# Reading a nanobody interface with a DUF6883 protein

The target is a bacterial DUF6883 domain-containing protein.

Target sequence: MKLPNAEQLVVGREKIEDYLLNPTHRYGASKAHCFGQFGFRAEHWELLAQSLREHGQLHEVTKVKQSVFGPRYEVDGTLPAPDGRTPRVRTVWQHDRGQQLAPRLVTAYPLEEVEP

Starting nanobody, numbered sequentially rather than by an antibody scheme: QVQLVESGGGLVQPGGSLRLSCAASGSDFRFNVMGWYRQAPGKQRELVAHINDGGTTYYADSVKGRFTISRDNAKNTVYLQMNSLKPEDTAVYYCNEYPFVDGYDSDDDVLKNGSWGQGTQVTVSS

Structure prediction before any mutation:
Amino acid sequence: MKLPNAEQLVVGREKIEDYLLNPTHRYGASKAHCFGQFGFRAEHWELLAQSLREHGQLHEVTKVKQSVFGPRYEVDGTLPAPDGRTPRVRTVWQHDRGQQLAPRLVTAYPLEEVEP
Amino acid sequence: QVQLVESGGGLVQPGGSLRLSCAASGSDFRFNVMGWYRQAPGKQRELVAHINDGGTTYYADSVKGRFTISRDNAKNTVYLQMNSLKPEDTAVYYCNEYPFVDGYDSDDDVLKNGSWGQGTQVTVSS
């Protein structure tokens, strides 16, 4: 099964710049370090955003959890990176109940430890 | 570190209204689930309302239609508008912040892992 309406997945600029590629974020700093080692940079936030949308479009849902806000999806698969590596990454998506057409990105992280 | 400061509680007659505010500091407010819980004497703390980082809300059945949760990300503030208040709404109301980006949104996880304010007393009495 794939994410619903996957062609319209939402990845917000602030999620990339201020969390996933923010080395000072309380919960995001380790993710920023890992994505940075693969060549993703905050000044080119669109590249990670596009890569994460494509990750959610390409790979199948591996877990569905119900929440009071609607279903939450986990998607596991490879993410091609600027440095030429293809790490396995989990993306997590929230599909808020109501008028939202497609899931929005919650978080993303590598499934394996990264060796520089 | 996260600090949550509630305000707006007080004494009000049945049928009255109050607006609670919770100012957050030291947190990444935009990416978190914010919520209000309440605790009456001798009872466990219970959910009143949640609002996630996308603005989607959830309400306990006992307050639906009477209470409205909202957030202002520019002010790092969450609000609870309480209308048509009943004596059963008497409790200490707690603001809660749960990091949605790393957490799960179950009530157990919020009660064990969330950040809490010190609470504001709401008393509904004739």

All structures and binding outcomes here are computed predictions, not experimental measurements.

## Around the target's E14–Y19 helix

The first mutant is R30Y/D53G. Binder R30, in CDR1, forms salt bridges with target E14 and D18; binder D53, in CDR2, pairs with target K15 and R104. With these mutations, predicted binding appears greatly diminished, and the starting design remains the incumbent. No reliable pose emerges, plausibly because both loops lose complementary charges.

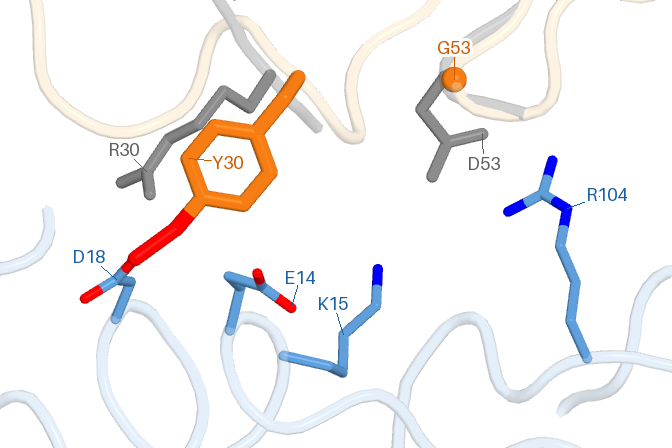
R30Y/D53G, with old side chains gray, new ones orange, and target E14, K15, D18 and R104 blue. Throughout, dashed lines are the polar contacts of just the one model drawn; the text follows the consensus of the predictions, so the two can differ.

R30K/Y58D/Y104T changes the same arginine, a tyrosine resting on target V68, and a CDR3 tyrosine grazing target R72. Computationally, this mutant binds more favorably and becomes the incumbent. Lysine keeps the salt bridges, and the smaller residues keep their predecessors' neighbors, so the contacts do not explain the gain.

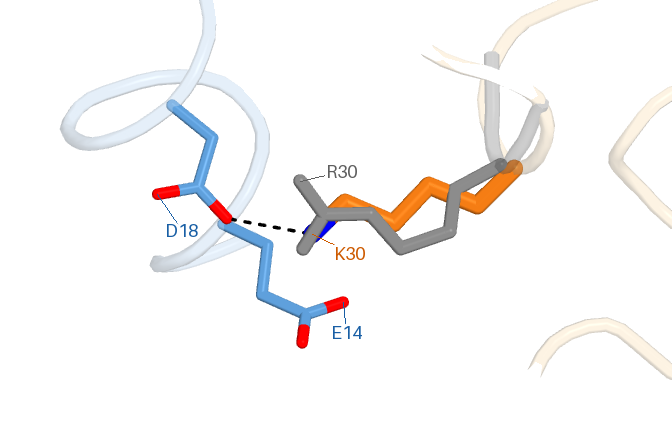
R30K beside target E14 and D18.

In N52S/V101I/D105A, the original asparagine contacts target F69 and D96, the valine meets target Y19, and the aspartate brushes target K65. The predicted advantage goes to the incumbent. Serine preserves the contacts, isoleucine adds a backbone hydrogen bond to target Y19, and alanine skims target R72. No obvious cause emerges.

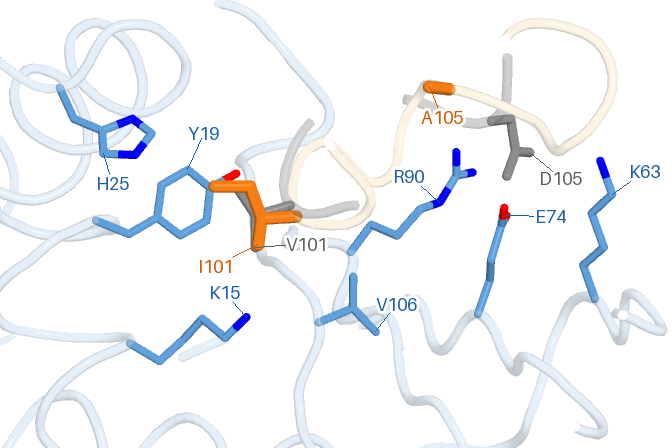
V101I and D105A, with target residues including Y19, H25, E74 and R90.

Next, K30R/D102I changes the lysine paired with target E14 and D18 and an aspartate against target Y27. Modelled binding improves, making this the incumbent. Arginine keeps the salt bridges and adds packing against target E14, while isoleucine only grazes target R72. Either that packing or the removal of an acidic group could help.

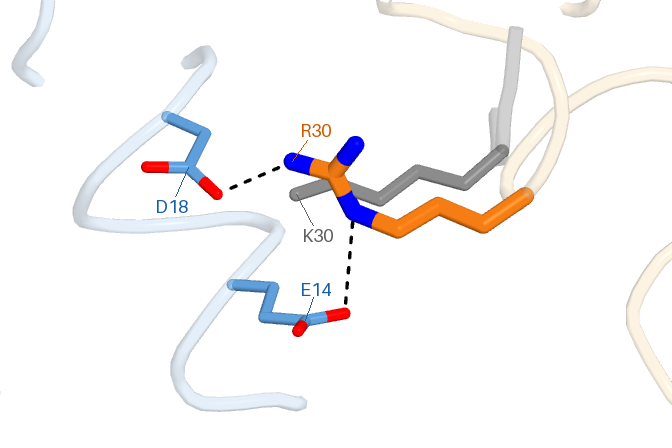
K30R beside target E14 and D18.

F31Y/D58N alters a phenylalanine lying against target E14 and K15 and the aspartate on target V68. Introduced into the incumbent, it produces a large predicted loss in binding. Tyrosine hydrogen-bonds to the target's E14 backbone and contacts its K15 and D18; asparagine stays on target V68. Accommodating the hydroxyl or losing the charge may cost more than the new bond repays.

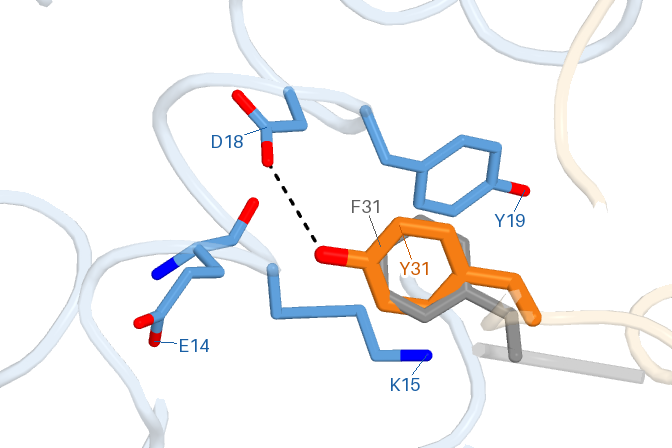
F31Y among target E14, K15, D18 and Y19.

## CDR2 and target R104

G54Y/D58Q replaces a glycine scarcely reaching target D96 and R104, plus the aspartate on target V68. In their presence, modelled binding appears diminished. Tyrosine leans on target R104 and glutamine retains target V68, but binder R30 stops packing against target E14. The added bulk may disturb the fit, though this mutant also neutralizes binder position 58.

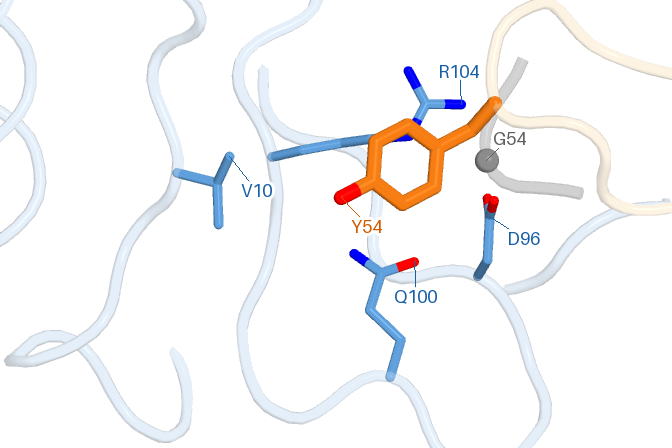
G54Y with target V10, D96, Q100 and R104.

D53Y/T57Q changes the aspartate paired with target R104 and a threonine whose backbone hydrogen-bonds to target R97. Computationally, it binds far less favorably than the incumbent. Its placement is too uncertain to assign contacts. As with D53G, the missing salt bridge is a likely cause.

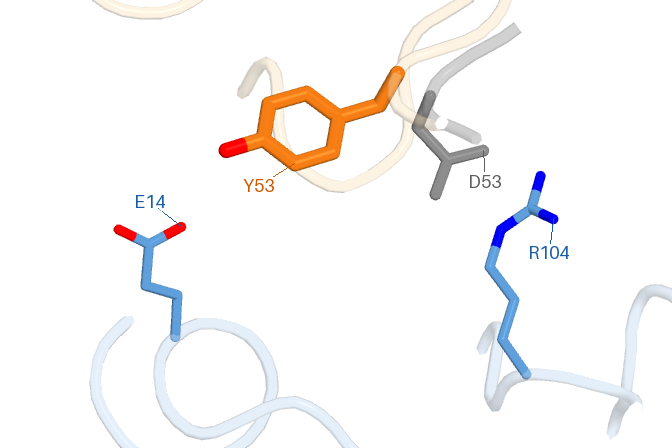
D53Y superposed on the earlier pose, beside target E14 and R104.

## Around target H25 and Y27

D28L/D109H replaces two aspartates, the first hydrogen-bonded to target H25, the second without a stable target partner. Predicted binding favors the incumbent. Leucine touches target D18 and H25 without that hydrogen bond, and the new histidine remains unengaged, suggesting that the polar contact matters.

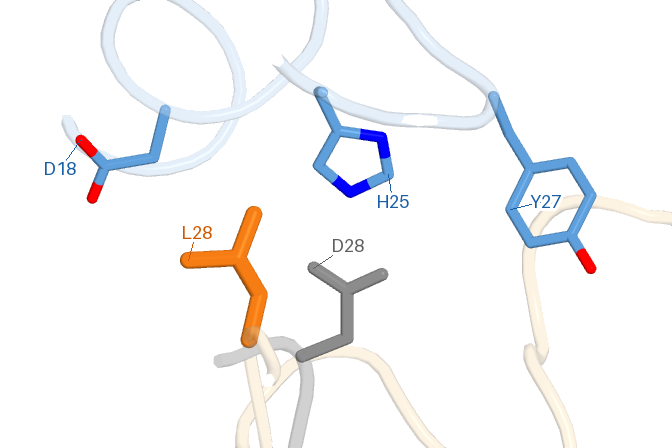
D28L with target D18, H25 and Y27.

D53S/V101I/T104S alters the aspartate paired with target R104, the valine on target Y19 and Y27, and the threonine now on target T107. The computed outcome is a steep decline. Binder S53 offers target R104 only a hydrogen bond, and binder S104 leaves target T107, which the isoleucine now reaches. A neutral hydroxyl probably substitutes poorly for the aspartate's charge.

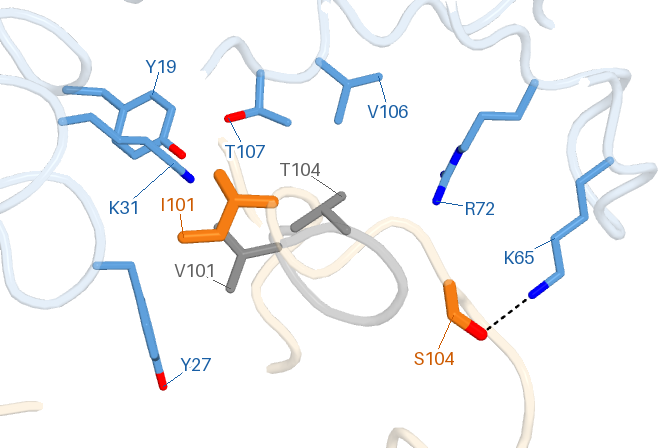
V101I and T104S, with target residues including Y19, Y27, R72 and T107.

D28F/T57V/T104S changes residues contacting target H25, R97 and T107, respectively. It produces a large loss in predicted binding. Valine keeps the backbone hydrogen bond, which needs no side-chain hydroxyl. However, phenylalanine merely rests against target H25 and serine again gives up target T107; either loss could contribute.

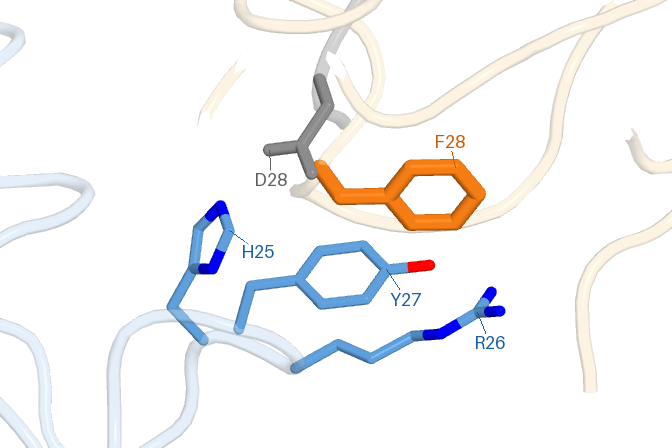
D28F beside target H25, R26 and Y27.

V101I/G103S alters the valine on target Y19 and Y27 and a glycine whose backbone hydrogen-bonds to target K65. With this pair, predicted binding appears diminished. Isoleucine retains both tyrosines, while serine bonds to target R72 instead. The loop may need glycine's flexibility, although V101I is common to several losing mutants.

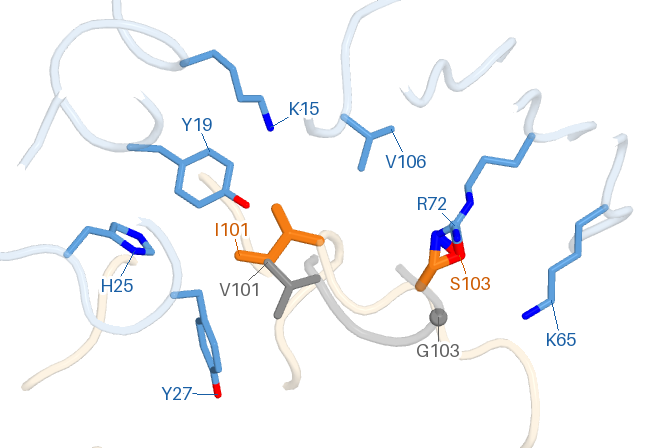
V101I/G103S, with target residues including Y19, Y27, K65 and R72.

D28F/F100W replaces the aspartate bonded to target H25 and a phenylalanine against target Y19. Computationally, it binds much less favorably than the incumbent. Binder F28 touches target H25 and R26 without a hydrogen bond, and tryptophan trades target Y19 for target F69, R72 and Q94. These new contacts apparently cannot replace the old ones.

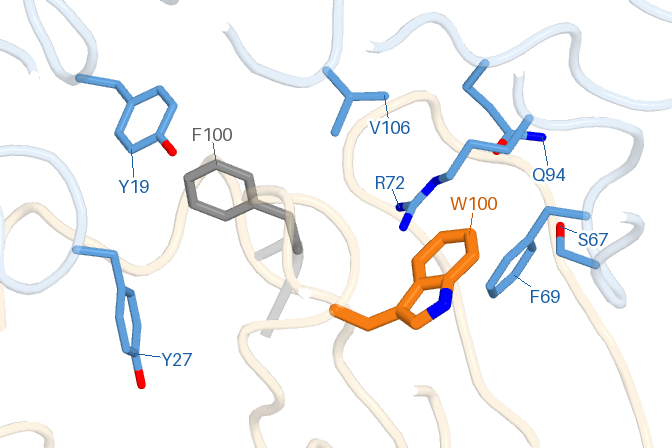
F100W, with target residues including Y19, F69, R72 and Q94.

D58Y/P99S/T104Y changes residues resting on target V68, Y27 and T107, respectively. The incumbent holds a large predicted advantage. The first two contacts persist, but binder Y104 leaves target T107 and only brushes target R72. This fits the earlier gain when both tyrosines were replaced, though losing proline's rigidity may also hurt.

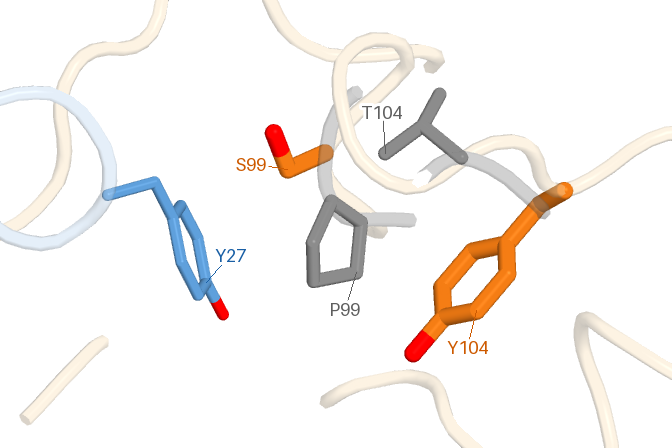
T104Y and P99S with target Y27, the parent binder superposed on the mutant's pose.

## The CDR3 loop and CDR1

R30S/I102D replaces the arginine paired with target E14 and D18 and the isoleucine grazing target R72. Modelled binding declines sharply. Serine finds no lasting partner, aspartate meets target Y109, the pose shifts, and binder V101 loses target Y19. Removing the positive charge plausibly releases an anchor.

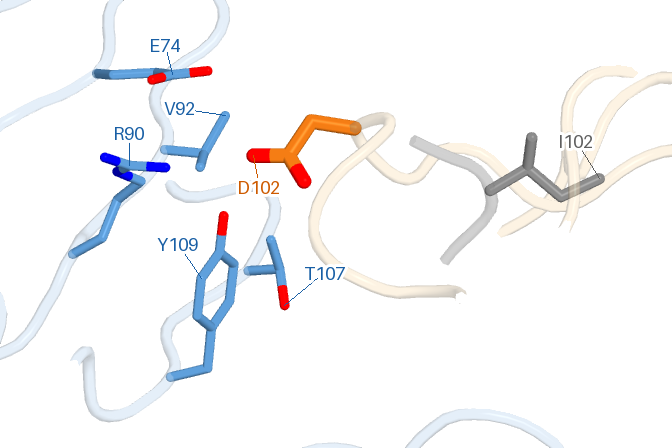
I102D with target residues including T107 and Y109, the parent binder superposed on the mutant's pose.

S106N/D108S changes two CDR3 residues lacking persistent target contacts. It produces a predicted gain in binding and becomes the incumbent. Asparagine lies against target Y27 and hydrogen-bonds to target K31, while binder S108 stays unengaged. Binder V110 replaces binder P99 against target Y27, and binder V101 loses target Y19. The longer amide side chain may support a better loop arrangement, but neither mutation is tested alone.

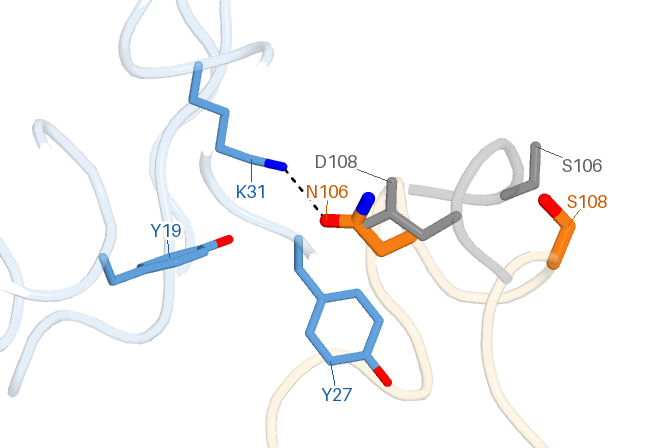
S106N/D108S with target Y19, Y27 and K31, the parent binder superposed on the mutant's pose.

D28N/F31L/D105Y alters the aspartate bonded to target H25, the phenylalanine on target E14 and K15, and an aspartate now pairing with target K31 and touching target Y109. With these mutations, predicted binding appears greatly diminished. Asparagine keeps the hydrogen bond, leucine meets target E14 and D18, and tyrosine moves to target V68 and F69. The shifted pose gains some contacts, but binder F100, T104 and N106 lose packing. Breaking the salt bridge to target K31 may unseat CDR3.

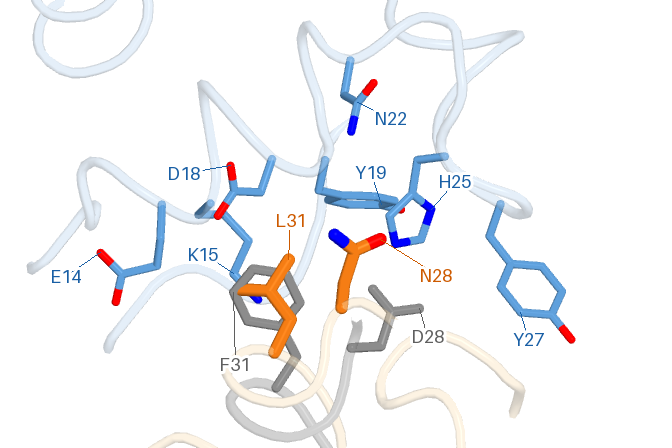
F31L and D28N, with target residues including E14, K15, D18 and H25.

## The whole interface

The best design carries Y58D/D102I/Y104T/S106N/D108S, with binder R30 restored, and is predicted to bind far better than the start, in a confidently modelled pose.

Final sequence: QVQLVESGGGLVQPGGSLRLSCAASGSDFRFNVMGWYRQAPGKQRELVAHINDGGTTDYADSVKGRFTISRDNAKNTVYLQMNSLKPEDTAVYYCNEYPFVIGTDNDSDVLKNGSWGQGTQVTVSS

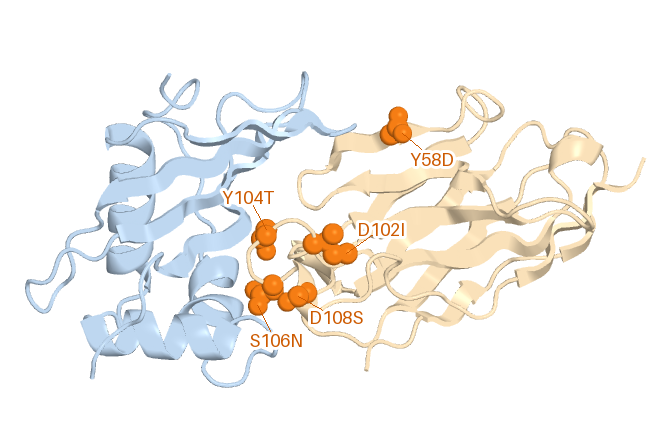
The final complex, with the target pale blue, the binder pale orange, and side chains differing from the start as orange spheres.

The predictions favor complementary charges: a positive residue at binder position 30 facing target E14 and D18, and aspartates at binder positions 53 and 105 facing target R104 and K31. They also favor hydrogen-bonding side chains, with binder D28 meeting target H25, binder N52 and T56 meeting target D96, and binder N106 meeting target K31.

For packing, the favored design keeps phenylalanines at binder positions 31 and 100 against the target's helix, valines at 101 and 110 against target Y27, and threonine at 104 against target T107. Binder V33 and H50 contact target F69 but remain untested.

Because mutations always come in combination, individual preferences are inferences. Still, the predictions argue against neutralizing the charged anchors, making binder position 28 hydrophobic, or enlarging binder positions 31, 54, 100 and 101 simply to add contacts.